# A nanobody against a helical face of a DUF86 domain-containing protein

The surface covered by this nanobody lay mostly on helices of its target, a DUF86 domain-containing protein, and extended onto an adjoining loop. It mixed nonpolar side chains with polar and charged ones.

Target sequence: MKSRLGDKVRLLHIKEAIIEVLSYVDGVNFEAFEANSMIYNASIRQLEVIGEASNRLSEELRKQYPNIPWRQIVGLRNMLIHEYFGVDINIVWDVIRNELPPLLITINEMIDLLEEE

Starting nanobody: QVQLQESGGGLVQPGSSLRLSCAASGFLFDFRAMHWVRQAPGKGPEWVSIISLEGDKINYATSVKGRFSISRDNPSKTLYLQMNSLRPEDSAVYYCARSAGWDDLTPSVEALDYRGQGTQVTVSS

This is the structural model for those sequences.
């Protein structure tokens, strides 16, 4: 579903997944995150959801936001998971703390612009 | 934890070449534009060069354009600076730095959120 209406649904899925991950780590420091496999595995699952939903966004929409690393976001699961060593928790933590908050801001702007059209 | 570790500096004569390397870990290297900055004793930091996250957009400070070449290898998480025709005024500590935004190509030291400990380059006769 690659229509502009389908793009809004996919953006809402991305937004919800970001908010969910951010809630998992609210009040959690890195040591607690690293020690809690429920938290970091749930976080990884939501990052996969973000990548999958981003892959389904129309090319037209993605071209309107060329500063977003769409290719990297779509491949996010593969970037987080090392074939021999599993997941790198330091990188998962950095993504949650440093990449998701600015992405959420941009996703909200995209949703707002679609609603105005 | 974001880590950036520079290497390849040294003491060389004017006209020489050096290649700096920066090993990155603890973040998605592919997500960020990367910079080189330098700082000579008693001076503020000076932006040197930037490369986009895909490596397809590159810019240099006027003082080094034509002599320096930035590159990156995303599979190995490594940033490089090839410095040719070195001059005494290139003497500085060189820092690898990460852009604060994803593919933000702003050529400014104020657009950075992390830098390494630096590697010393000294060009003297």
């Amino acid at each position: 579903m690659k229509s502009r209406l389908g793009d809004k649904v996919r953006l809402l899925h991305i937004k919800e997944a970001i908010i969910e991950v951010l809630s998992y780590v609210d009040g959690v420091n890195f040591e607690a995150f690293e020690a809690n496999s429920m938290i970091y595995n749930a976080s990884i699952r939501q990052l996969e959801v973000i990548g999958e939903a981003s892959n389904r966004l129309s090319e037209e929409l993605r071209k309107q936001y060329p500063n977003i690393p769409w290719r990297q976001i779509v491949g996010l699961r593969n970037m987080l998971i090392h074939e021999y060593f599993g997941v790198d928790i330091n990188i998962v933590w950095d993504v949650i703390r440093n990449e998701l908050p600015p992405l959420l801001i941009t996703i909200n702007e995209m949703i707002d612009l679609l609603e105005e059209e | 934890q974001v880590q950036l570790q520079e290497s390849g500096g040294g003491l060389v004569q004017p006209g020489s070449s050096l290649r700096l390397s920066c090993a990155a870990s603890g973040f998605l290297f592919d997500f960020r534009a990367m910079h080189w900055v330098r700082q000579a004793p008693g001076k503020g930091p000076e932006w040197v060069s930037i490369i986009s996250l895909e490596g397809d957009k590159i810019n240099y400070a006027t003082s080094v354009k034509g002599r320096f070449s930035i590159s990156r290898d995303n599979p190995s998480k490594t940033l490089y600076l090839q410095m040719n025709s070195l001059r005494p005024e290139d003497s500085a500590v060189y820092y690898c730095a990460r852009s604060a935004g994803w593919d933000d190509l702003t050529p400014s030291v104020e657009a950075l959120d992390y830098r390494g400990q630096g590697t010393q380059v000294t060009v003297s006769s």

All structures and effects on binding described here were computed, and none was measured. Residues are numbered sequentially along each chain, without an antibody numbering scheme. Each mutant was made from, and compared with, the parent sequence, meaning the best design up to that point.

## CDR1 along the helices

F31M left predicted affinity about the same, and the parent sequence was kept. The binder's F31 had reached target residues P69, Q72, I73, L76, M79 and E99, whereas methionine met only Q72 and E99. The contacts did not explain why this smaller footprint cost so little.

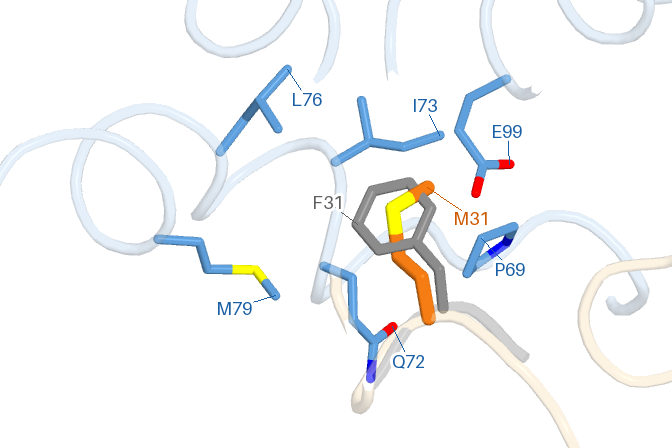
F31M, with the old side chain in gray, the new one in orange, and target residues P69, Q72, I73, L76, M79 and E99 in blue. In every panel, a dashed line is a polar contact in that particular model; the text goes by what most predictions agree on, which may be fewer bonds.

G26L was predicted to stabilize the complex and was carried forward. Glycine had only grazed the target's N90, I91 and D94, while leucine rested against N90. Elsewhere, the binder's L53 gained a contact with target Q72. The added side chain probably buried more surface, and it may also have shifted how the nanobody sat.

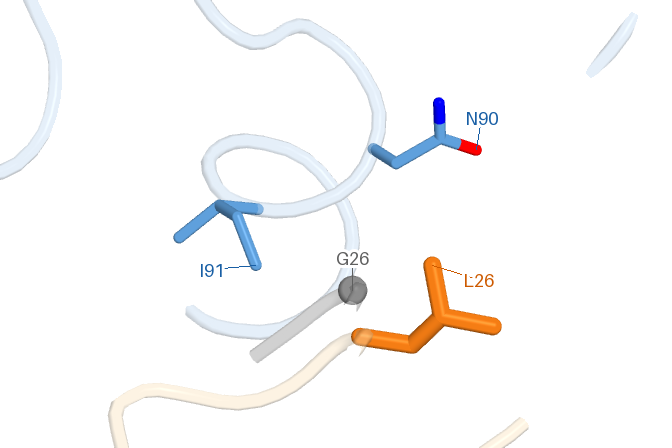
G26L beside target residues N90 and I91.

With D30G, computed binding went down, so aspartate stayed. It had lain against the target's M79, but glycine only brushed M79 and Q72. Glycine gives a backbone unusual freedom, so a looser CDR1 loop was one possible cause.

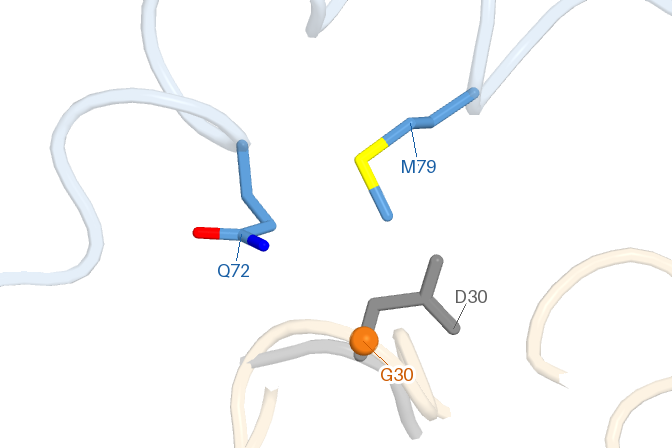
D30G near target residues Q72 and M79.

## CDR3 between the target's loop and helix

The W102F mutant was about level with the parent sequence by the score and was not adopted. The binder's tryptophan had nestled among target I68, P69, P102 and L103 and donated a hydrogen bond to E99. Phenylalanine touched all of these without the hydrogen bond, and the binder's L53 lost its contact with Q72. This suggested that an aromatic ring in the nonpolar patch mattered more than the bond.

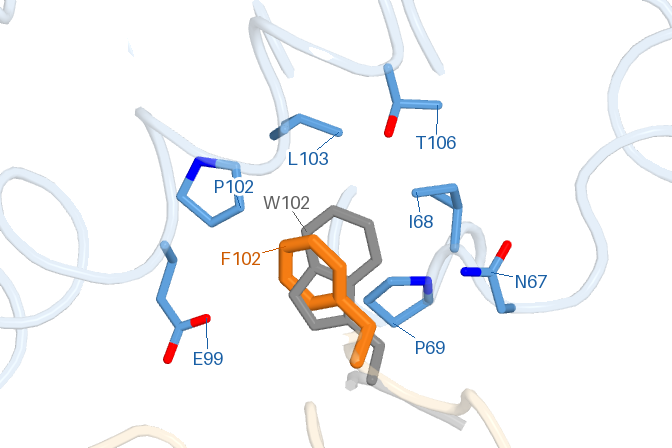
W102F among target residues I68, P69, E99, P102 and L103.

Predicted affinity decreased sharply with W102M, which was discarded. The mutant could not be placed reliably on the target, so the fate of tryptophan's contacts was unknown. Because phenylalanine had been tolerated, the likely need was a broad, rigid ring, which flexible methionine lacks despite being nonpolar.

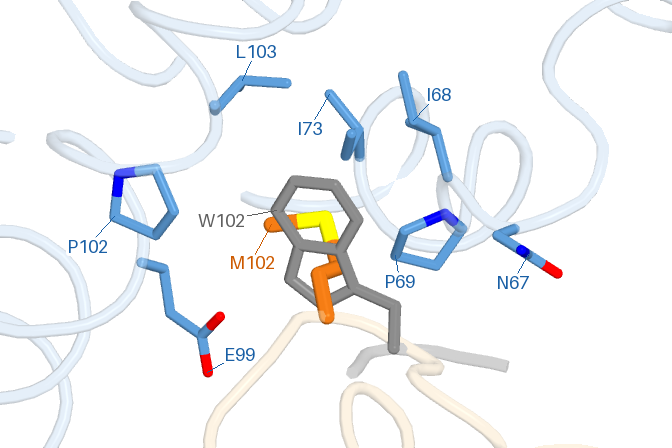
W102M with target residues I68, P69, I73, E99, P102 and L103.

## CDR1 at the acidic and nonpolar patches

R32Y made the nanobody far less likely to bind, by the model, and was dropped. The binder's R32 had formed a salt bridge with target E99, and with tyrosine no dependable arrangement of the complex emerged. A neutral ring cannot balance a carboxylate's charge, which plausibly accounted for the loss.

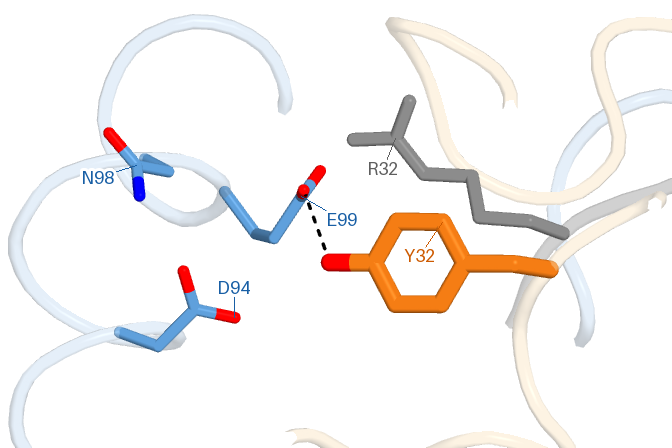
R32Y near target residues D94, N98 and E99.

Computed binding went up with L28M, which joined G26L in the parent sequence. Leucine had touched the target's I91 and V95. Methionine kept both, reached L76 and M79, and made a hydrogen bond to D94 through its backbone, although the binder's F31 lost contact with M79. The longer, unbranched side chain seemed to fit further into this nonpolar patch.

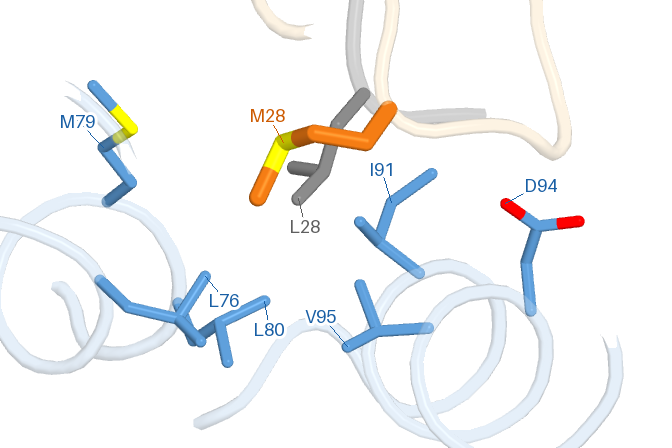
L28M among target residues L76, M79, L80, I91, D94 and V95.

## CDR3 away from the target surface

A100I made no appreciable difference to predicted affinity, and alanine was retained. Neither side chain held a lasting contact with the target, so the extra nonpolar bulk presumably had nothing there to cover.

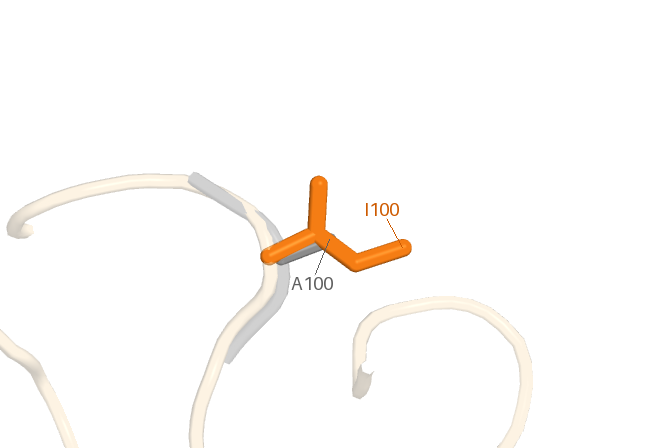
A100I in the binder, with no target residue close enough to be drawn.

P107E was predicted to destabilize the complex greatly, and the mutant was set aside. Neither proline nor glutamate engaged the target consistently, so contacts offered no explanation. An indirect effect on the shape of CDR3, dependent on the surrounding sequence, was conceivable.

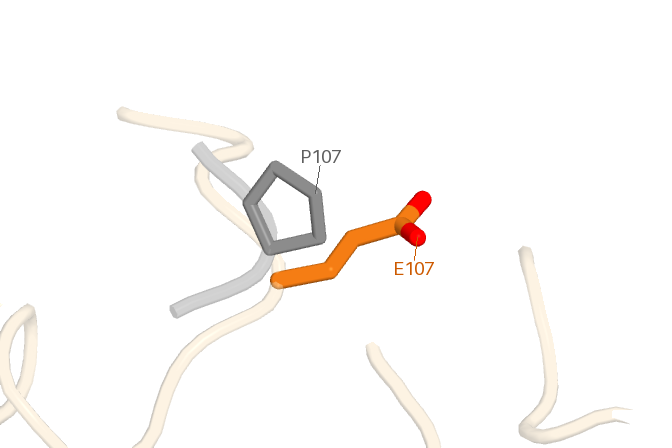
P107E in the binder, with no target residue within drawing range.

## CDR1 around target residues M79, N90 and E99

The mutant combining L26H, D30Y and F31Y was far inferior by the score and was not kept. In the parent sequence, the binder's L26 had met target N90, D30 had met M79, and F31 had lain against P69, Q72, L76 and E99. The mutant had no trustworthy bound structure. Crowding or buried polar groups might have been responsible, but no single substitution could be blamed.

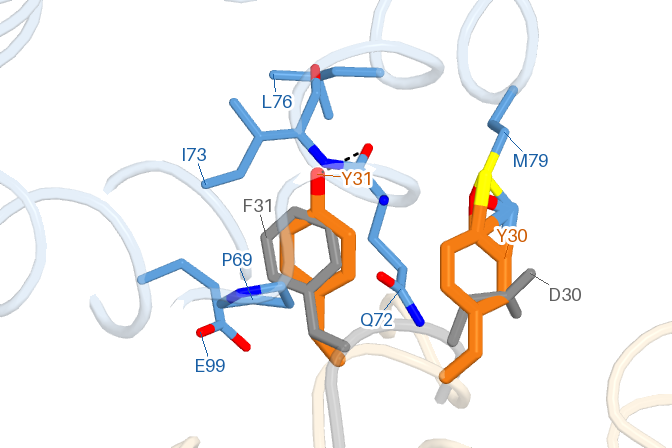
F31Y and D30Y with target residues P69, Q72, I73, L76, M79 and E99.

R32H sent computed binding steeply down, so arginine remained. Where arginine had paired with the target's E99, histidine left the nanobody's placement uncertain. Histidine is shorter and mostly uncharged at neutral pH. Together with the tyrosine result, this pointed to a need for a long, positively charged side chain.

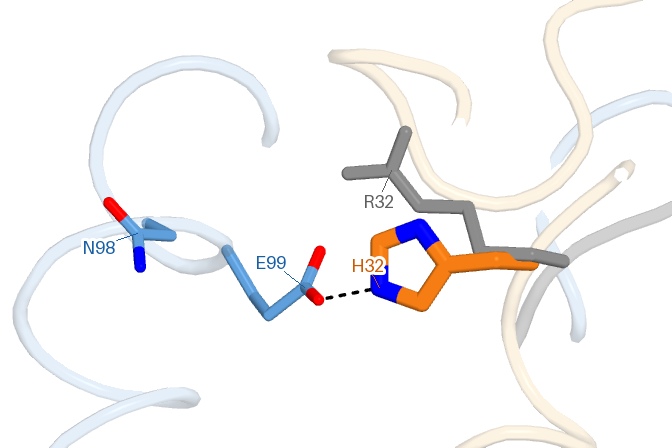
R32H beside target residues N98 and E99.

Predicted affinity decreased with L26N, and leucine was kept. Both side chains lay against target N90, so the contact alone did not distinguish them. Leucine had now outperformed glycine and asparagine, perhaps because it supplied bulk without the cost of stripping water from an amide.

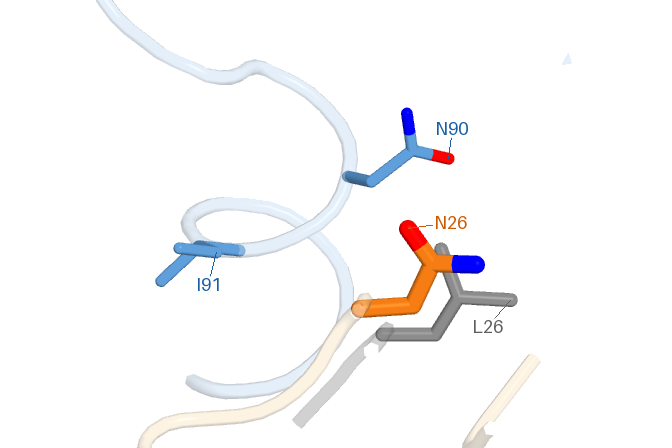
L26N next to target residues N90 and I91.

D30P left the nanobody about as likely to bind, by the model, and the parent sequence stood. Proline gave up aspartate's contact with target M79 and only skimmed Q72. Glycine had also weakened that contact but had been penalized, which suggested that backbone restraint counted for more here than touching M79.

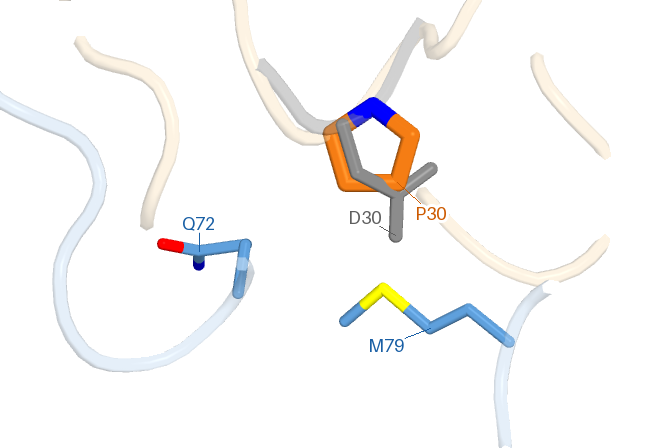
D30P near target residues Q72 and M79.

## CDR2 near target Q72, with outlying CDR3 positions

Together, L53I, P107E and L112V were predicted to stabilize the complex, and all three entered the parent sequence. The binder's L53 had by then been contacting target P69, and isoleucine reached both P69 and Q72. Binder positions 107 and 112 had no persistent target contact before or after.

A closer fit at position 53 may have helped, but the gain could not be assigned to any one substitution. P107E had been strongly unfavorable alone, so its effect apparently depended on its companions in a way the contacts did not reveal.

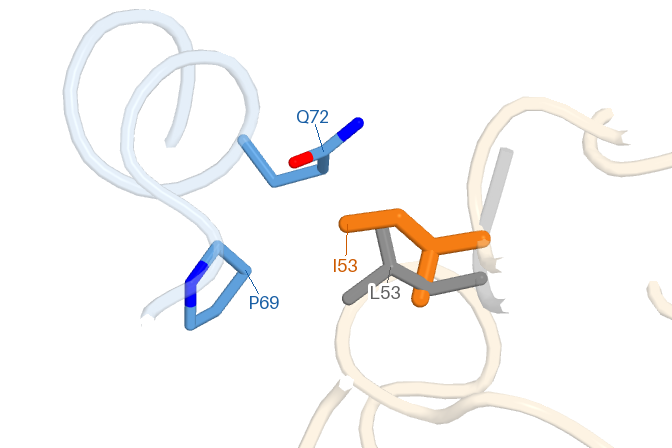
L53I beside target residues P69 and Q72.

E54R caused a large decrease in predicted affinity and was rejected. The binder's glutamate had formed a salt bridge with target R71 and a hydrogen bond with Q72, whereas the mutant could not be positioned with any certainty. Reversing the charge probably replaced attraction to R71 with repulsion.

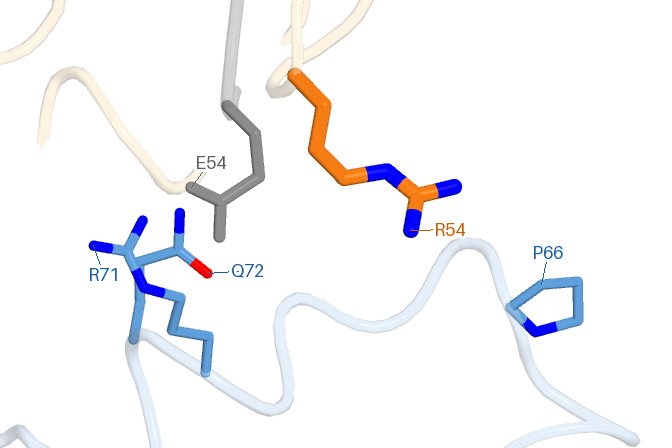
E54R with target residues P66, R71 and Q72.

## The interface as a whole

The best design carried G26L, L28M, L53I, P107E and L112V, and it was far superior to the starting nanobody by the score.

Final nanobody: QVQLQESGGGLVQPGSSLRLSCAASLFMFDFRAMHWVRQAPGKGPEWVSIISIEGDKINYATSVKGRFSISRDNPSKTLYLQMNSLRPEDSAVYYCARSAGWDDLTESVEAVDYRGQGTQVTVSS

Its interface was modelled with confidence and involved all three CDRs. Next to W102, the binder's D103 lay against target N67, and their backbones shared a hydrogen bond.

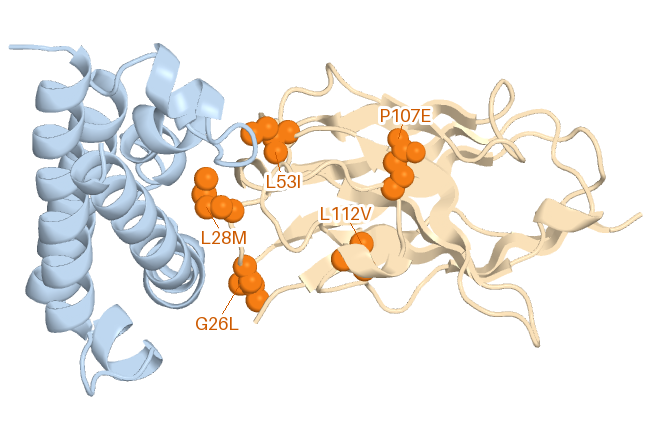
The whole final complex, with the target in pale blue, the binder in pale orange, and side chains that differ from the start as orange spheres.

For this target, the predictions favored nonpolar packing combined with matched charges. They called for an aromatic ring, tryptophan or phenylalanine, at binder position 102 against target I68, P69, P102 and L103. They also favored arginine at binder position 32 facing target E99, and glutamate at 54 facing target R71 and Q72. In CDR1, they preferred methionine at 28 for the target's L76, M79, I91 and V95, and leucine at 26 beside N90. The binder's I53, E107 and V112 were supported only as a set.

Methionine at binder position 31, proline at 30 and isoleucine at 100 were tolerated without gain. The predictions argued against methionine at 102, tyrosine or histidine at 32, a reversed charge at 54, glycine at 30 and asparagine at 26. They also disfavored P107E on its own and the combination of L26H, D30Y and F31Y.